User: The target is a retrotransposon gag domain-containing protein from Austropuccinia psidii MF-1.

Target sequence: MSYSEKEALKQLPEASSWAKFSGIGEYDHMELIDYIDGLFITVPSIPDHWITARLNTAFKGHASIWYTEMKEIHGRRNWPWGKSQIIQKYSNGT

Starting minibinder: SEDERISKEVIEIIKRILRRNPNLPDEAKKSLEKVAEALGAGETSDDAVMEKLRIYADFALDYAPIAKDAVEVEDKLVKLL

Here is the predicted structure of the unmutated complex.
Amino acid sequence: MSYSEKEALKQLPEASSWAKFSGIGEYDHMELIDYIDGLFITVPSIPDHWITARLNTAFKGHASIWYTEMKEIHGRRNWPWGKSQIIQKYSNGT
Amino acid sequence: SEDERISKEVIEIIKRILRRNPNLPDEAKKSLEKVAEALGAGETSDDAVMEKLRIYADFALDYAPIAKDAVEVEDKLVKLL
């Protein structure tokens, strides 16, 4: 294993502490996107798959069901792809 | 020790996962059991912990019925690094 990969993983916030997006309420999809984008800024050496493997924890309620279905159809892919899917699903043109 | 406490907590969470989810694929059950057994044997070197984390990333975090417990296990495993 790369020594830098271990150190990057240790710098991430605990996955259980991630804010959770449901598709309703004040925490909206752009705030979720900003949070995940922020993880890559905070830990710039983190391989994408350590973030995308944990993305289930960033969803709750109906959004969790939707995200699970998207993964069954398309796989995890990467964060840029996941970000575009969230925007497509939850954007109302604003 | 803190590492001993964390290892015991992870083992108990894995036991809970196995009890609550009898329908897990056999490969997933064996992987979870292997992680718990290795922790009980004291296999907590950084390389051993990274191997366990890769197992969780490949399977446990994507299986929705156990994802919450699997995230808790992963968070605690990272603390052993």

Reply: All structures here are computer models of the two proteins together, and every outcome is a prediction rather than a measurement.

User: What happens with D62Q, A70L and E74Q together?

Reply: This candidate is predicted to bind more tightly and becomes the incumbent. On binder helix 3, Asp62 bridges to the target's Lys71 and Arg76, whereas Gln62 only grazes Arg76, which now pairs with binder Asp58. On helix 4, Gln74 replaces a salt bridge to target Arg54 with a hydrogen bond, and position 70 has no lasting target contact before or after. No single edit can take the credit.

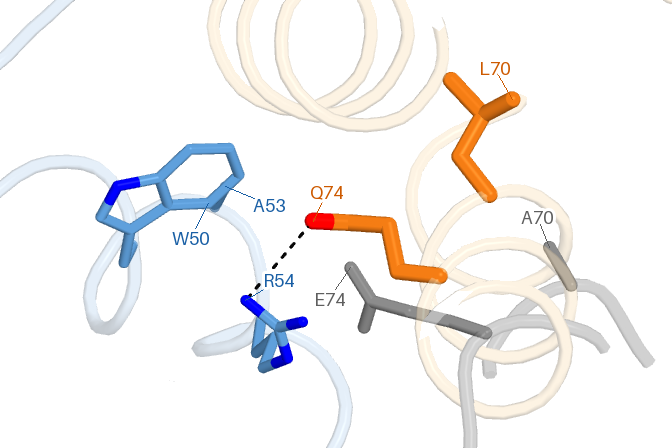
E74Q and A70L near target Trp50, Ala53 and Arg54, with old side chains gray, new ones orange and target residues blue. In every panel, a dashed line is a polar contact in that particular model; the text follows the consensus of the predictions, so the two can differ.

User: Starting from that, how about A57L, V71A and Q74E?

Reply: The predicted effect is strongly negative. In the incumbent, binder Ala57 rests on target Trp50, Val71 on target Arg54 and Thr57, and Gln74 hydrogen-bonds to that arginine. The candidate has no reliable modelled pose, so the cause is unclear.

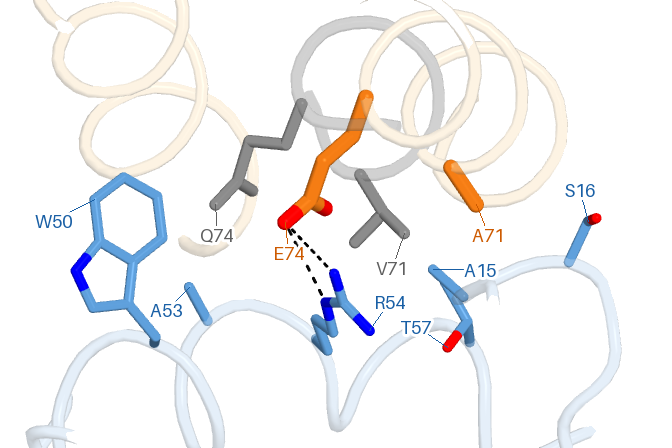
Q74E and V71A near target Arg54 and Thr57.

User: And D46W, R54F and D75T?

Reply: They score far below the incumbent, and the model cannot place the binder with confidence. Three charged anchors are replaced at once: binder Asp46 pairs with target Lys6, binder Arg54 with target Glu5, and binder Asp75 hydrogen-bonds to the backbone of target Ala15 and Ser16. Any of these could matter.

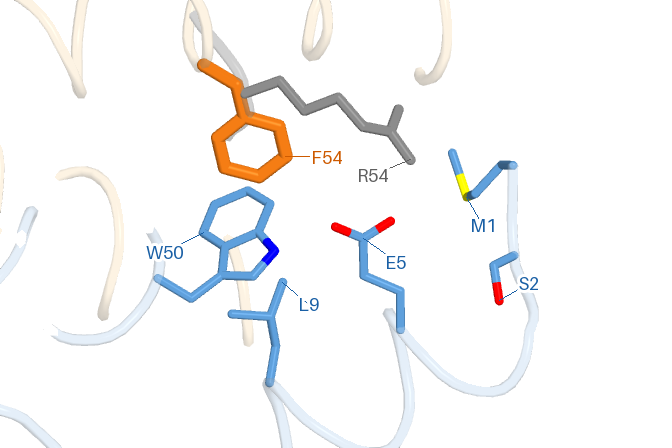
R54F laid onto the earlier pose, near target Glu5, Leu9 and Trp50.

User: What does A57N do alone?

Reply: It is predicted to stabilize the complex greatly, and it joins the incumbent. Binder Ala57, on helix 3, simply touches target Trp50. Asparagine keeps that contact and adds hydrogen bonds to target His49, including its backbone, and to target Arg54. A short amide that both donates and accepts hydrogen bonds seems well matched to this spot, even though binder Gln74 loses its own bond to the arginine.

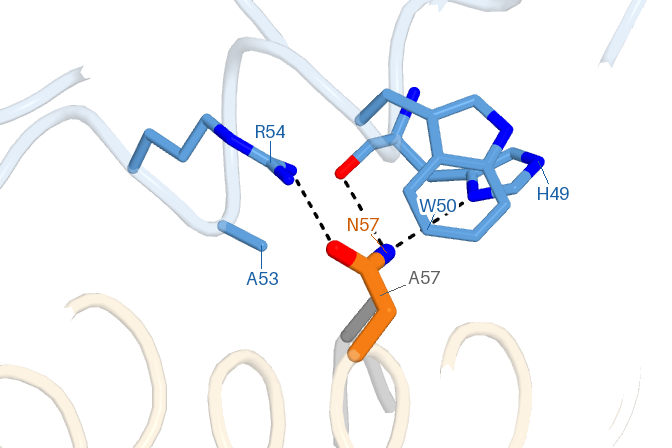
A57N beside target His49, Trp50 and Arg54.

User: How do D46S, L53S and V71Y fare?

Reply: By the model, this candidate is much less likely to bind, and its pose is uncertain. The serines remove the charge facing target Lys6 and the leucine against target Trp50, while tyrosine adds bulk by target Arg54 and Thr57. Lost contacts and crowding are both plausible causes.

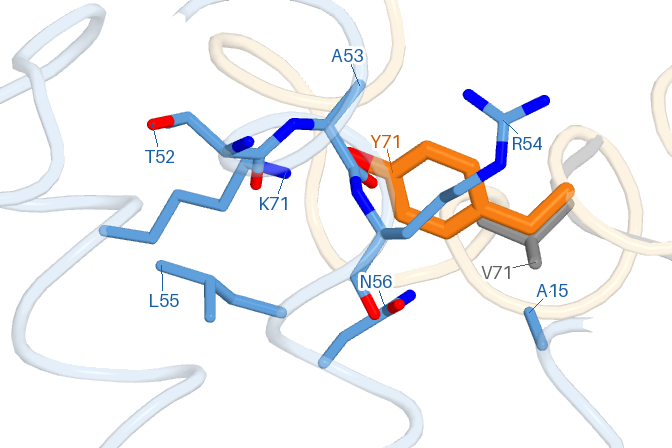
V71Y laid onto the earlier pose, near target Arg54 and Asn56.

User: What about N57E?

Reply: Predicted binding is far weaker, with no dependable pose. Binder Asn57 hydrogen-bonds to target His49 and Arg54. Glutamate is longer, charged and unable to donate a hydrogen bond, so it probably cannot reproduce that network, despite the nearby positive charge.

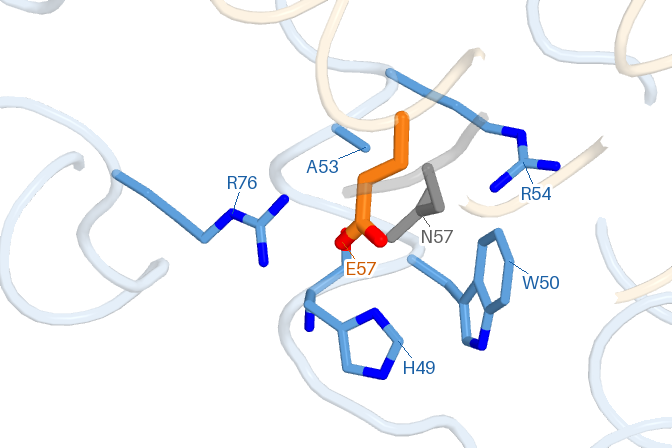
N57E near target His49, Trp50 and Arg54.

User: What is the prediction for L61D?

Reply: It scores far below the incumbent. Leu61, on binder helix 3, lies against target Thr52, Ala53 and Arg76. Aspartate forms salt bridges with target Lys71 and Arg76 but leaves Thr52 and Ala53. Binder Asp58 also loses its bridge to Arg76, and binder Ala60 its backbone hydrogen bond to Lys71. The new ion pairs apparently cannot repay the lost nonpolar packing and displaced neighbours.

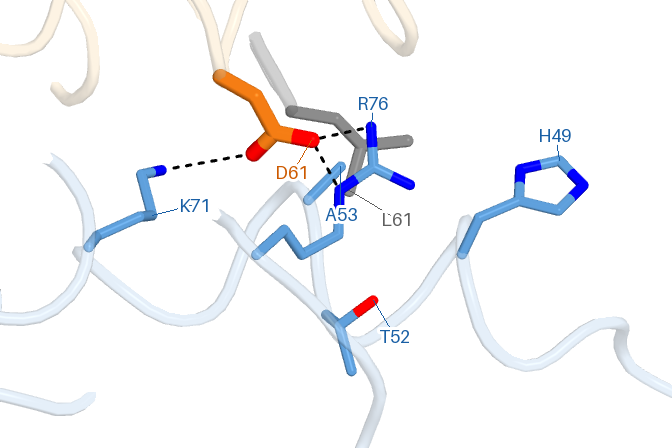
L61D among target Thr52, Ala53, Lys71 and Arg76.

User: Take D58Q, V71I and K79D together.

Reply: These are predicted to destabilize the complex severely, leaving no trustworthy pose. Binder Asp58 loses the charge that pairs with target Arg76, position 71 grows beside target Arg54 and Thr57, and binder Lys79, the partner of target Glu14, turns negative. Repulsion there is plausible, but the effects cannot be separated.

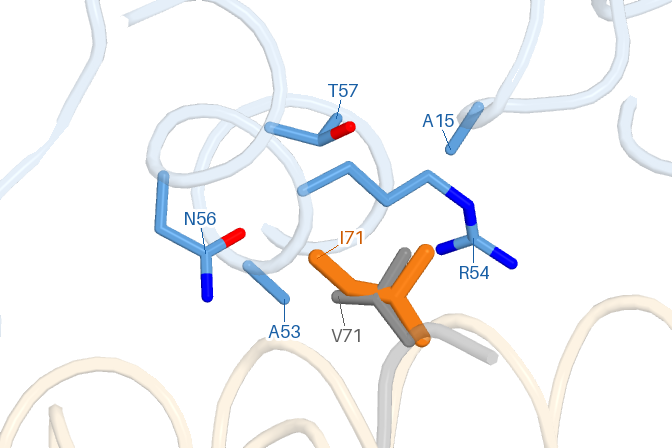
V71I laid onto the earlier pose, near target Arg54 and Thr57.

User: And L81F?

Reply: The predicted effect is sharply negative. Leu81, the binder's terminal residue, nestles against target Lys6 and Lys10, whose long side chains offer nonpolar surface. A rigid ring may fit poorly between them, though the model gives no clear arrangement to confirm this.

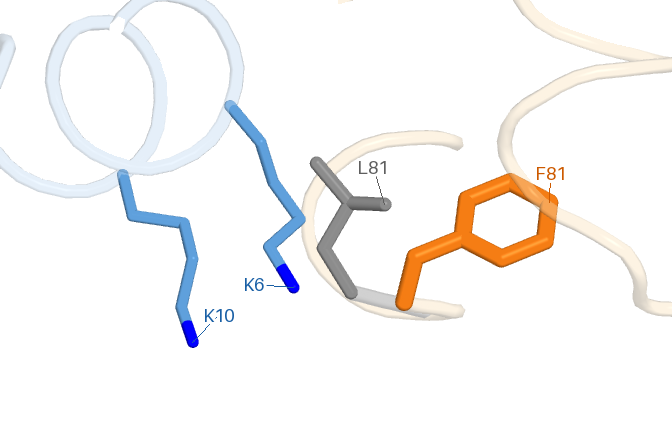
L81F laid onto the earlier pose, beside target Lys6 and Lys10.

User: How does V71A do by itself?

Reply: It scores above the incumbent and is carried forward. On binder helix 4, valine touches target Arg54 and Thr57, while alanine touches only the arginine. Contacts appear elsewhere, with binder Ala60, Pro65 and Ala67 meeting target Ala53, Glu72 and Asn56, respectively. The smaller side chain may let the helix settle closer. This also suggests that V71A was not the problem when combined with A57L and Q74E.

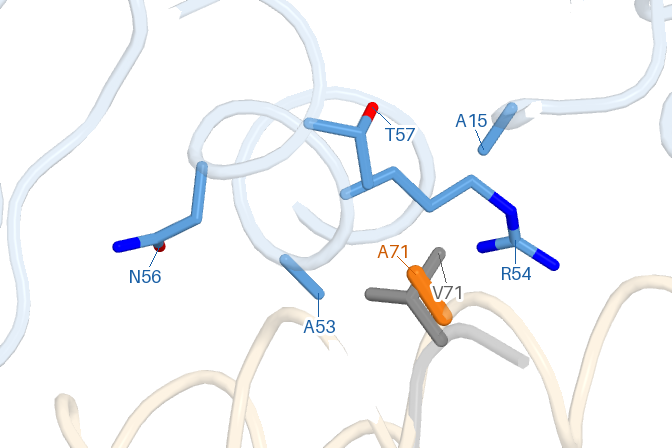
V71A near target Arg54, Asn56 and Thr57.

User: What does Q62I change?

Reply: Predicted binding is essentially unchanged, so the incumbent stays. Binder Gln62 only brushes target Arg76, and isoleucine makes no persistent contact. Binder Ala64 gains a contact with target Glu72, to no evident benefit. Position 62 appears to contribute little.

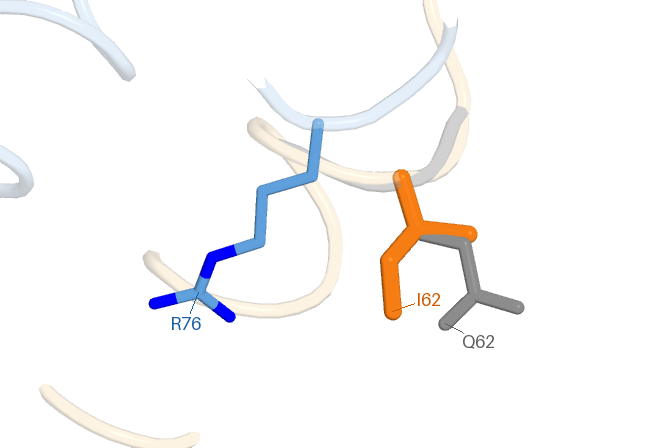
Q62I near target Arg76.

User: What about L53I?

Reply: The candidate is predicted to bind more weakly. On binder helix 3, isoleucine keeps leucine's contact with target Trp50 and adds target Leu9. However, binder Asp46 no longer packs against target Lys6, nor binder Leu61 against target Thr52. Branching closer to the backbone may shift the helix slightly.

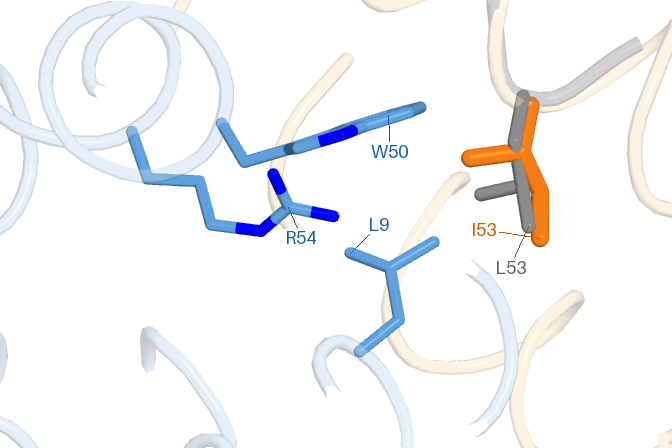
L53I beside target Leu9 and Trp50.

User: And K68N?

Reply: It is less likely to bind, by the model. From binder helix 4, Lys68 runs along target Asn56 and Thr57 to hydrogen-bond with the target's Ser64 and Phe59 backbone. Asparagine retains only the Asn56 contact, and binder Ala71 loses touch with target Arg54. The shorter side chain presumably cannot reach the distant partners.

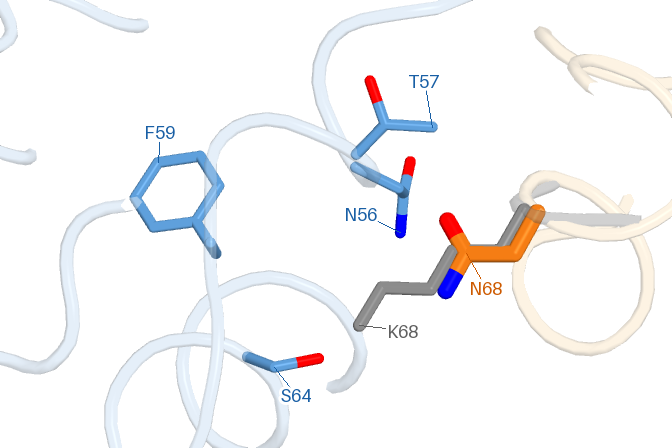
K68N near target Asn56, Thr57, Phe59 and Ser64.

User: How does A67G compare?

Reply: It is predicted to destabilize the complex substantially. Binder Ala67 sits against target Asn56, and glycine loses that contact. Binder Asn57 also drops its hydrogen bond to target Arg54, while binder Pro65 and Lys68 part from target Glu72 and Asn56. Glycine favors helices poorly, so a loosened helix 4 could explain such widespread losses.

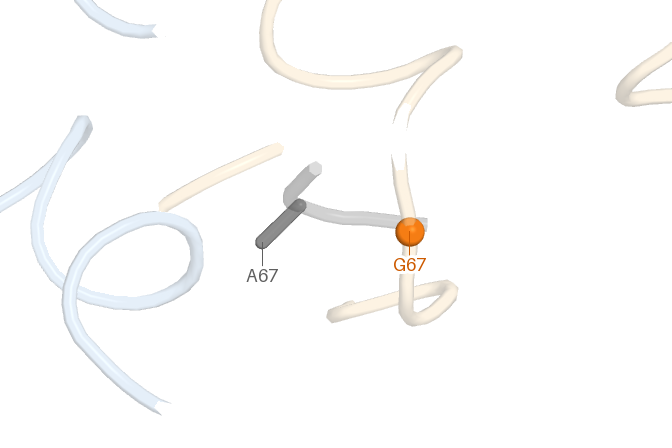
A67G with the old binder laid onto the new pose and no target residue close enough to be drawn.

User: What happens with D75E?

Reply: It scores far below the incumbent, and the binder's placement becomes uncertain. Despite lying near the like-charged target Glu14, Asp75 on binder helix 4 hydrogen-bonds to the backbone of target Ala15 and Ser16. Glutamate keeps the charge, but its extra carbon probably spoils that geometry.

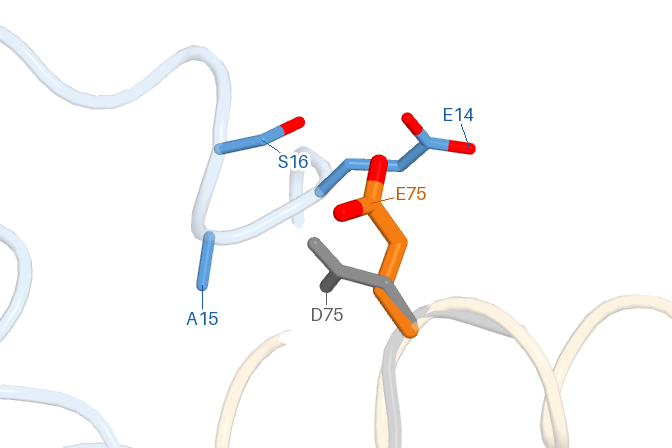
D75E laid onto the earlier pose, near target Glu14, Ala15 and Ser16.

User: How about L61T, P65R and Q74P?

Reply: The predicted effect is heavily negative, with no convincing pose. Threonine shrinks the side chain against target Thr52, Ala53 and Arg76, arginine replaces the proline touching target Glu72, and a proline enters binder helix 4 opposite target Arg54. That proline could break the helix, but no edit is isolated.

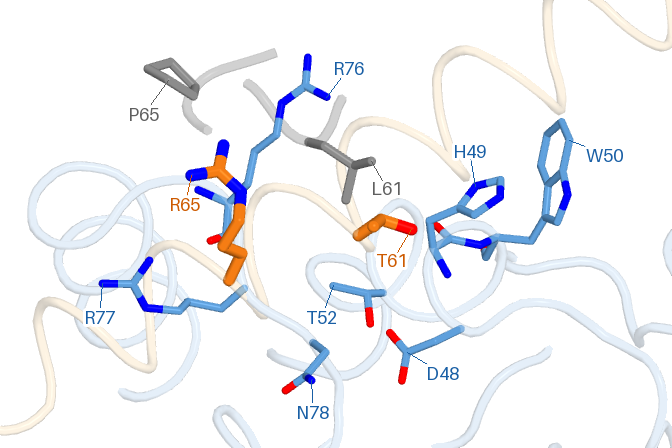
L61T and P65R laid onto the earlier pose, near target His49, Thr52 and Arg76.

User: Which design comes out best, and what does this target want?

Reply: The best carries A57N, D62Q, A70L, V71A and E74Q. It has a confidently modelled interface and is predicted to bind far more tightly than the start.

Its sequence: SEDERISKEVIEIIKRILRRNPNLPDEAKKSLEKVAEALGAGETSDDAVMEKLRIYNDFALQYAPIAKDLAEVQDKLVKLL

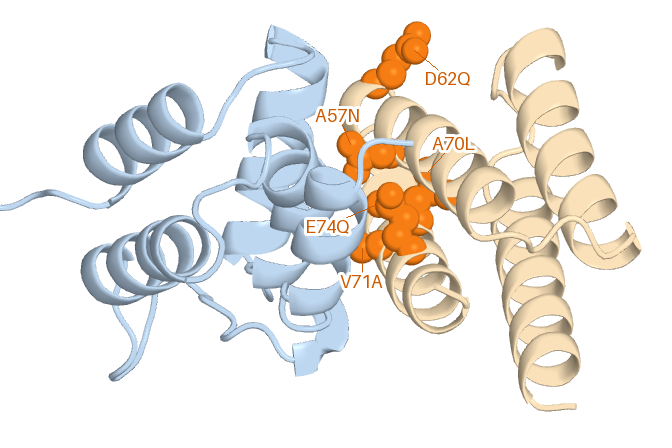
The whole final complex, target pale blue and binder pale orange, with side chains that differ from the start as orange spheres.

On binder helix 3, the predictions favor a short amide at 57 for target His49 and Arg54, and leucines at 53 and 61 against target Trp50 and the Thr52–Ala53 patch. On helix 4, they favor alanines at 67 and 71, a long lysine at 68 reaching target Phe59 and Ser64, and aspartate at 75 for the target's Ala15–Ser16 backbone. Leucine suits the binder's end, against target Lys6 and Lys10, while position 62 appears tolerant.

Binder Asp46, Arg54, Asp58 and Lys79 pair with target Lys6, Glu5, Arg76 and Glu14, respectively. These seem worth keeping, although each is changed only alongside other edits.

The predictions disfavor acidic residues at binder positions 57 and 61, glycine at 67 and a shortened side chain at 68. Even the conservative L53I, D75E and L81F score lower, suggesting that this surface demands exact shape and reach as well as suitable chemistry.